Side-chain changes in an antibody Fv modelled against a cupin

The target is a cupin from Alphaproteobacteria: MSTKLDKKTSDLAAERKIASHKILLENDEMIVTHWVFKPGEQTGWHLHEMDYMPIQLSEGKLMFEFPDGSTNEIDYVPRTASIIKAPLEHNAINTSNMDVIALEIEFKK

The starting Fv, numbered sequentially along each chain, was: VH: DVQLQESGPGLVKPSQSLSLTCSVTGYSDVKYKVFSWIRQFPGNKLEWMGYILLSVRNSFNPSLKSRFSITRDTSKNQFFLKLNSVTTEDTATYYCTRPYGKSYGLDFWGQGTSVTVSS VL: DIQLTQTTSSLSASLGDRVTISCRASQDVGDPLNWYQQKPDGTVKLLIYYGSRLKSGVPSRFTASGSGRDYSLAISNLEQEDIATYFCQQTQYWPGTFGGGTKLEIK

Here is the predicted structure of the unmutated complex.
Amino acid sequence: MSTKLDKKTSDLAAERKIASHKILLENDEMIVTHWVFKPGEQTGWHLHEMDYMPIQLSEGKLMFEFPDGSTNEIDYVPRTASIIKAPLEHNAINTSNMDVIALEIEFKK
Amino acid sequence: DVQLQESGPGLVKPSQSLSLTCSVTGYSDVKYKVFSWIRQFPGNKLEWMGYILLSVRNSFNPSLKSRFSITRDTSKNQFFLKLNSVTTEDTATYYCTRPYGKSYGLDFWGQGTSVTVSS
Amino acid sequence: DIQLTQTTSSLSASLGDRVTISCRASQDVGDPLNWYQQKPDGTVKLLIYYGSRLKSGVPSRFTASGSGRDYSLAISNLEQEDIATYFCQQTQYWPGTFGGGTKLEIK
């Protein structure tokens, strides 16, 4: 199951464009990144090595893919924040028909 | 502090498999980090071959098709490259590297290991 | 794949000069553009990441800028240790691709 899903997921991720992103701030304590996902764009498969706080700035949807083949789709509601613990390996894809915008705050030790 | 060191054969015959090892030192927590392989052809052209994430994911350059894989042994702080069915076009210097953050800038590079594919 | 072109393959300058190394992308690559220094012994280090951010420990005489398709690395007050080949790299689109390199020599 996971081997097939991993291969299929990897093939699809390779075909999608990476969402635009910009580092707004980096110091010894944190990295703040601004993301803009056009419809169909993704982060690409990556490993969060730091605890982080995503902050939703727009409406829309992101679908998250995980290594075990599972997915989770989140409706974006502006000004929603959360804390996510490292490590986390996933891919995020804008599955809506509008731009999805987020801040990502990664905490250095 | 951080050091990456490639090791493996310098000469491989066409149609055989190339296997390389990267040994990592200088991190207190290596098992939750991303690593990658780069190669540099004669004439200086650089190619990002792929990266390995924590779980089971490899993201690799489509130009390598199914010939390429990366694996790791977290208990030994090592990761590995395997490239099957090599040809003379695979002659290059191979570097193991450490991507950093969302920029995927390659923060640390090994010294490189020269591999020649020749009859 | 995104092609990055460094049209100057070799560049000669004097100690103390300011030089600019160009990198042109086949399409807009945005901020995820990095610069590397490869010394003659093959040692490679990251100089600039994410368009213009200076990696810790890299002298401030290295600067980078650019947008759209056109990017550059500037080195001011050239020193002997700056003899190297310089590569740009984009990571906006997978696979991340590199320019062909610009070799800097001191005359």

All structures and effects on binding are computed estimates, untested by experiment.

The first variant combined VH Ser59→Thr, VL Tyr50→Asp and VL Trp94→Phe, and the modelled interaction became much stronger. VL Tyr50, in CDR-L2, had lain along target strand residues His21 to Ile23. The smaller aspartate contacted Lys22 and hydrogen-bonded to the Ile23 backbone, and its charge may have suited the lysine. VL Phe94 gained contact with target Ala14, VH Thr59 grazed Trp45, and VH Tyr104 reached Ile23 and Ile31. This variant became the parent, though no single change could be credited.

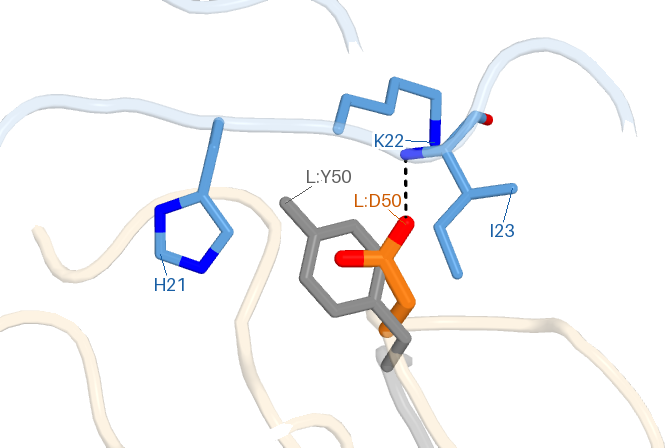
VL Tyr50→Asp beside target His21, Lys22 and Ile23, with the old side chain gray, the new one orange and target residues blue. Each close-up shows one of several predicted models, with close polar atoms joined by dashes; the text goes by what most predictions agree on, which may be fewer bonds.

VH Tyr104→Lys with VL Asp50→Tyr was predicted to be deleterious. In CDR-H3, VH Tyr104 had touched target Ile23 and Ile31 and hydrogen-bonded to Thr33, whereas lysine made no lasting contact. VL Tyr50 formed additional backbone hydrogen bonds, evidently without compensating. The parent was retained.

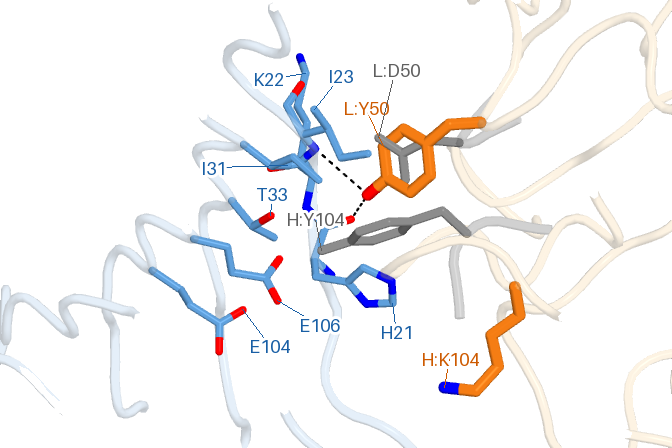
VL Asp50→Tyr and VH Tyr104→Lys with target His21, Lys22, Ile23, Ile31 and Thr33.

Pairing VH Tyr32→Arg with VL Asp31→Gln was expected to hurt binding. VH Arg32 stayed against target Pro87 and added a hydrogen bond to the Ala86 backbone. Neutral VL Gln31, however, could not keep the aspartate's salt bridge to target Lys22, and VH Tyr104 lost its contacts. Either loss could explain the result, and neither change was kept.

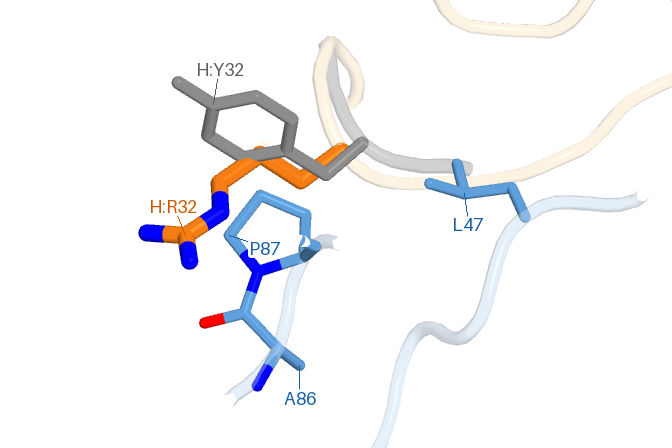
VH Tyr32→Arg near target Leu47, Ala86 and Pro87.

With VH Arg57→Tyr and VL Tyr93→Arg, the modelled interaction weakened. Both new residues preserved contact, with target Trp45 and Lys17 respectively, but hydrogen bonds disappeared: from VH 57 to the Asp6 and Pro67 backbones, and from VL 93 to Lys17. An arginine beside that lysine may also have been repelled. VH Tyr104 again disengaged, and the parent stood.

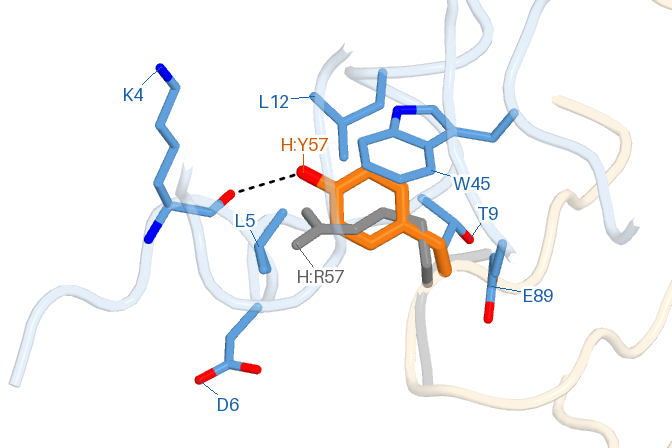
VH Arg57→Tyr among target residues including Asp6, Trp45 and Glu89.

VH Asn58→Ile together with VL Ser52→Asp was predicted to be beneficial. VL Ser52 had made no stable contact, whereas aspartate formed a salt bridge with target Lys22, a plausible source of the gain. VH 58 lost a marginal contact with target Ser10, while VH Tyr51 gained a hydrogen bond to the Trp45 backbone. Both changes passed into the new parent.

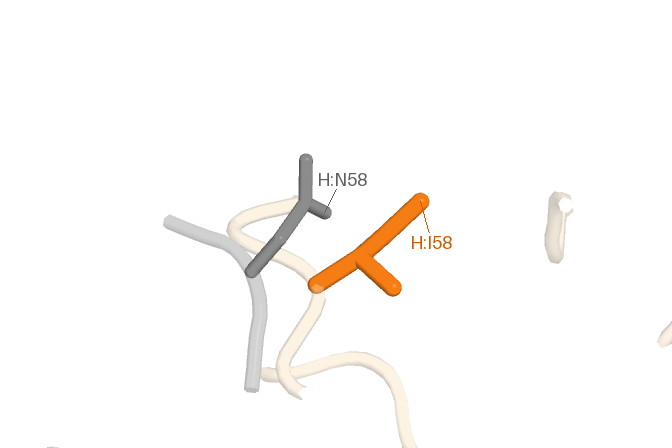
VH Asn58→Ile, with no target residue near enough to be shown.

VH Tyr104→Lys and VL Asp50→Tyr were then repeated on this parent, and the modelled interaction became much weaker. VH 104 gave up its contact, now with target His21. VL Tyr50 again bonded extensively to the strand, but the salt bridge from VL Asp52 to target Lys22 vanished, perhaps disturbed by the bulky ring. The pair was discarded.

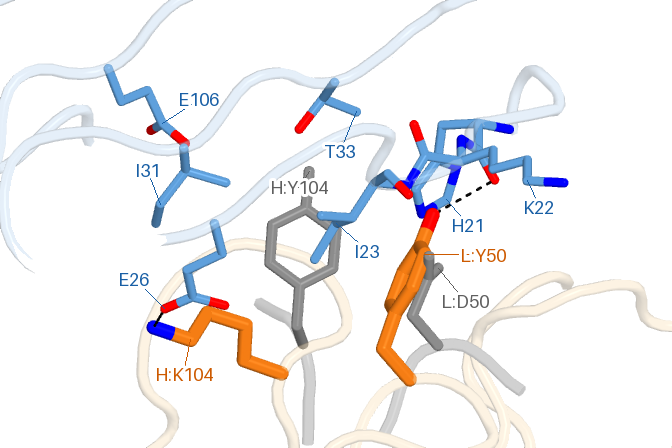
VL Asp50→Tyr and VH Tyr104→Lys near target His21, Lys22, Ile23 and Glu26.

The combination of VH Arg98→Ala, VL Asp50→Thr and VL Arg53→Ile was expected to hurt considerably. Alanine removed the CDR-H3 salt bridge to target Glu49, although VH Lys33 formed one instead. VL Thr50 only brushed target Ile23, and VL Ile53 touched it without the arginine's hydrogen bonds to the Ile23 and Leu24 backbones. With polar anchors lost at two sites, this variant was set aside.

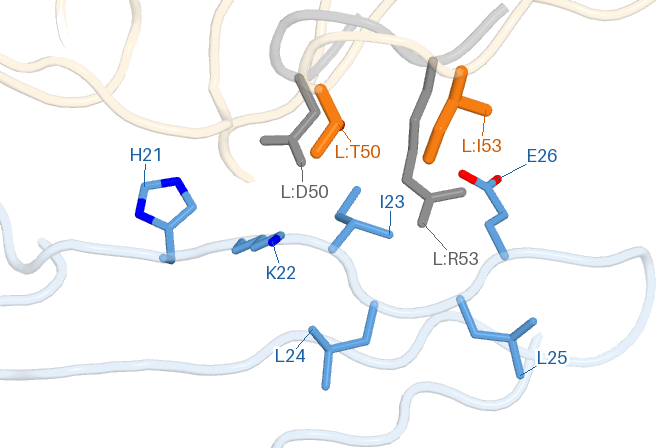
VL Arg53→Ile and VL Asp50→Thr along target His21 to Glu26.

VH Val34→Thr with VH Lys102→Pro strengthened the modelled interaction. Threonine, similar in shape to valine, lost contact with target Leu47 but kept the backbone hydrogen bond to Glu49 and added another through its hydroxyl. VH Lys102 had touched target Trp35 and His46 and formed a salt bridge with Glu104. Proline instead rested against Ile23 and Thr33, with a backbone hydrogen bond to His21, and may have stiffened CDR-H3. This variant became the parent.

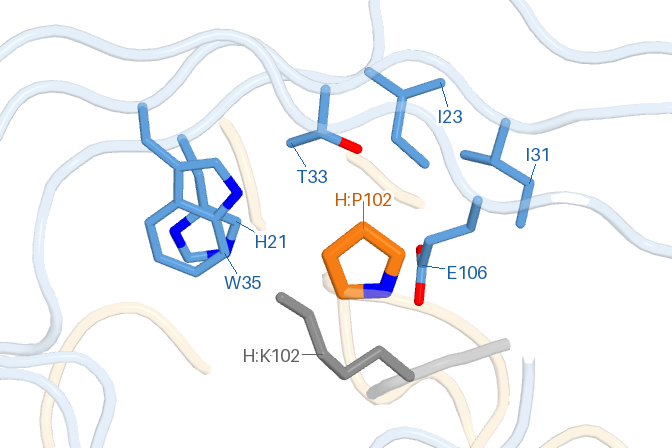
VH Lys102→Pro with target His21, Ile23, Thr33 and Trp35, the old binder superposed on the new pose.

VL Pro32→Val plus VL Gly96→His was predicted to be deleterious. Valine touched target His21 as proline had, and VL 96 made no lasting contact in either form. The damage may have been indirect, since VH Tyr100 lost its hold on target Glu26 and VH Lys33 left Glu49. Neither change was adopted.

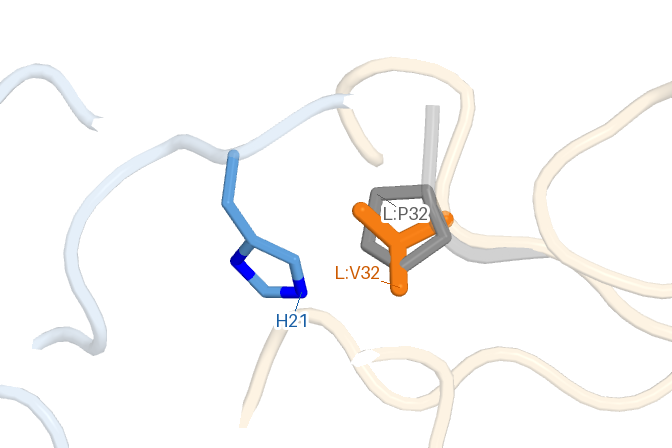
VL Pro32→Val beside target His21.

When VH Lys31→Ser accompanied VL Pro32→Val, the modelled interaction weakened sharply. The local contacts, with target Leu47 and His21 respectively, were unchanged. VL Gln92, however, traded its Lys17 contact and backbone pairing with Ile18 for a hydrogen bond to the Ala19 backbone. Proline may have helped organize the neighbouring loops. The parent remained.

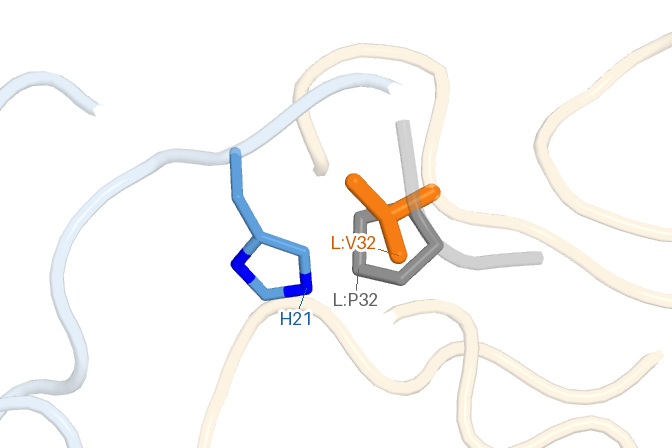
VL Pro32→Val and target His21.

Two adjacent CDR-H1 changes, VH Tyr32→Asn and VH Lys33→Tyr, were predicted to be strongly deleterious. The original ring had rested on target Pro87 and the lysine against Glu49, but their replacements scarcely reached the target. The Fv shifted position, and VH Thr34 and VH Tyr100 lost hydrogen bonds to target Glu49 and Lys108. The pair was dropped.

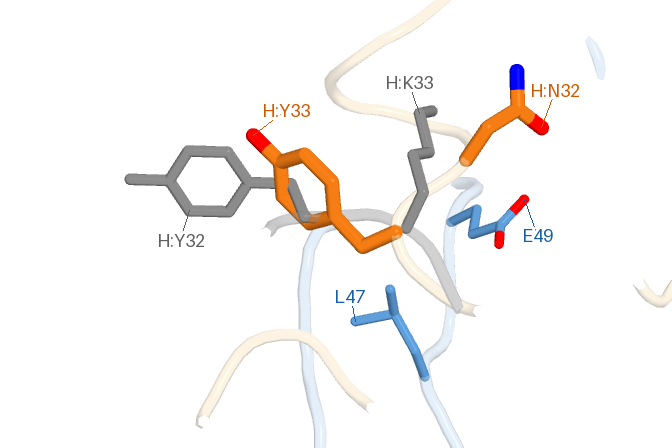
VH Tyr32→Asn and VH Lys33→Tyr near target Leu47 and Glu49, the old binder superposed on the new pose.

VH Arg57→Gly with VH Arg98→Ala was expected to hurt greatly and was not carried forward. Shortening the arginines removed a contact with target Trp45 and the salt bridge to Glu49. New nonpolar contacts from VH Leu53 and VH Val56 apparently could not replace them.

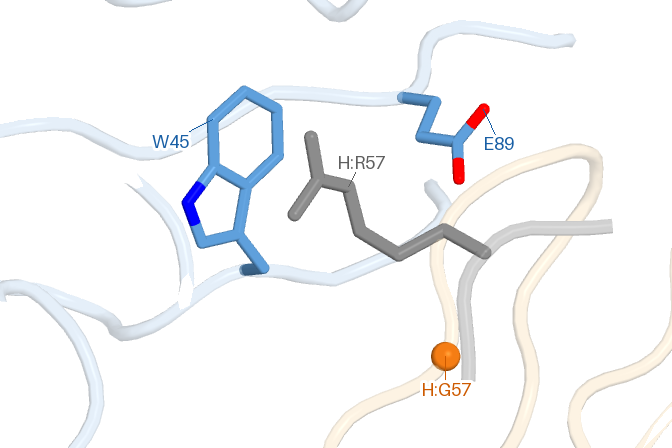
VH Arg57→Gly near target Trp45 and Glu89.

A much weaker modelled interaction followed VH Tyr32→Asn, VH Val56→Gly and VL Pro32→Val. The contacts did not explain it: VH Asn32 still met target Pro87, VL Val32 still met His21, and VH 56 had no stable partner before or after. The parent was kept.

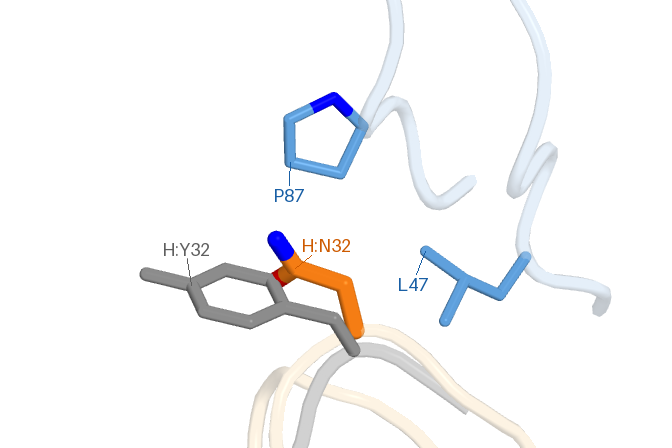
VH Tyr32→Asn near target Leu47 and Pro87.

Combining VH Tyr32→Asn with VH Tyr100→Phe was predicted to be deleterious. VH Asn32 retained contact with target Pro87. Without its hydroxyl, VH 100 lost hydrogen bonds to target Glu26 and Lys108 and lay against Ile31 and Met50 instead, suggesting that the polar tip had positioned the ring. VL Gln92 also lost its backbone pairing with target Ile18. Both changes were rejected.

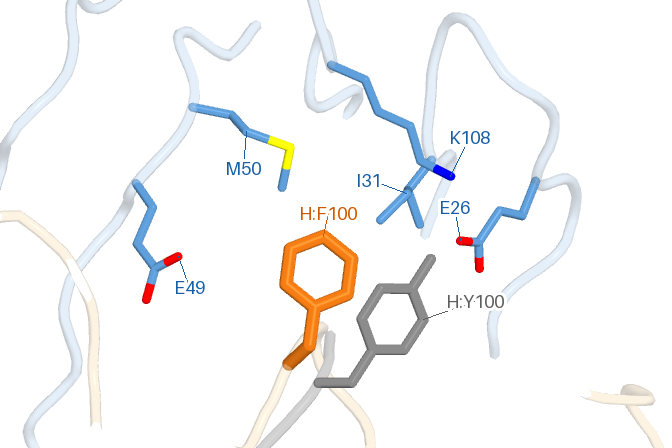
VH Tyr100→Phe among target Glu26, Ile31, Met50 and Lys108.

VH Lys31→Ser, VH Lys33→Tyr and VL Gly51→Ala together were expected to hurt. Their own contacts hardly changed, but VH Tyr100 left target Glu26 and Lys108 for Ile31 and Met50, while VH Arg57 gained a salt bridge to Glu89. Removing two positive charges near target Glu49 may also have been costly. The parent was unchanged.

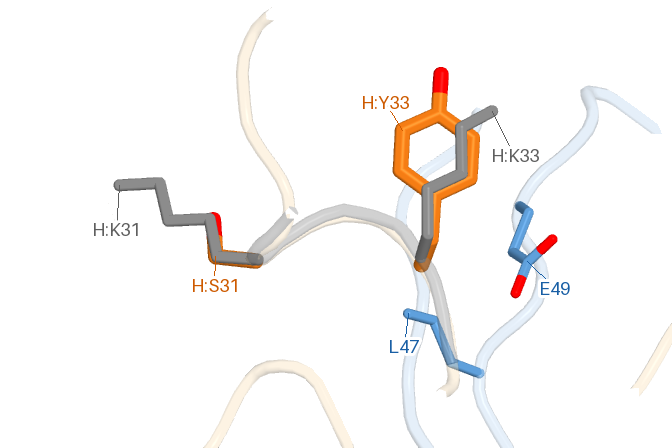
VH Lys33→Tyr and VH Lys31→Ser near target Leu47 and Glu49.

The best design was the eighth variant, predicted to bind much more strongly than the start, with a confidently modelled interface. It carried VH Val34→Thr, Asn58→Ile, Ser59→Thr and Lys102→Pro, and VL Tyr50→Asp, Ser52→Asp and Trp94→Phe.

Its sequence was: VH: DVQLQESGPGLVKPSQSLSLTCSVTGYSDVKYKTFSWIRQFPGNKLEWMGYILLSVRITFNPSLKSRFSITRDTSKNQFFLKLNSVTTEDTATYYCTRPYGPSYGLDFWGQGTSVTVSS VL: DIQLTQTTSSLSASLGDRVTISCRASQDVGDPLNWYQQKPDGTVKLLIYDGDRLKSGVPSRFTASGSGRDYSLAISNLEQEDIATYFCQQTQYFPGTFGGGTKLEIK

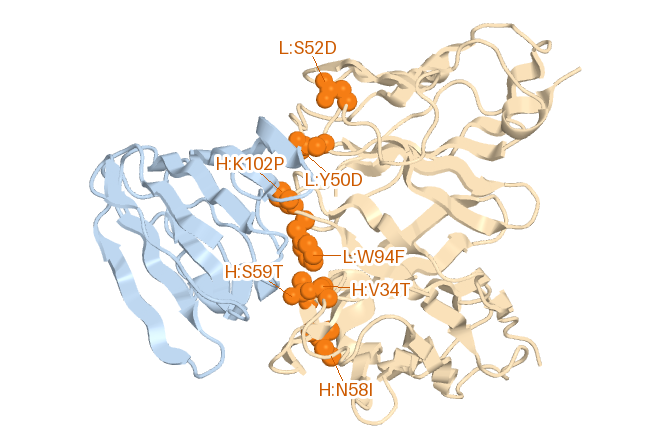
The final complex, with the target pale blue, the binder pale orange and side chains differing from the start as orange spheres.

For this target, the predictions favor acidic residues around its Lys22, at VL 31, 50 and 52, although only VL Asp31 showed a salt bridge in the final model. The backbone of target Ile23 and Leu24 calls for hydrogen-bonding partners such as VL Arg53, with compact VH Pro102 against the Ile23 side chain. Target Glu49 suits basic and hydroxyl groups, supplied by VH Arg98, Lys33 and Thr34, and target Glu26 and Lys108 suit the hydroxyl of VH Tyr100. Large side chains at VH 32 and 57 cover target Pro87 and Trp45, beside the untested VH Leu53, Leu54 and Ser55 around Glu89.

The predictions disfavor shortening these arginines, replacing VH Tyr32, Tyr100 or Tyr104, placing tyrosine at VL 50 or VH 33, and exchanging VL Pro32 for valine. Because every variant combined changes, these preferences remain inferences about individual positions.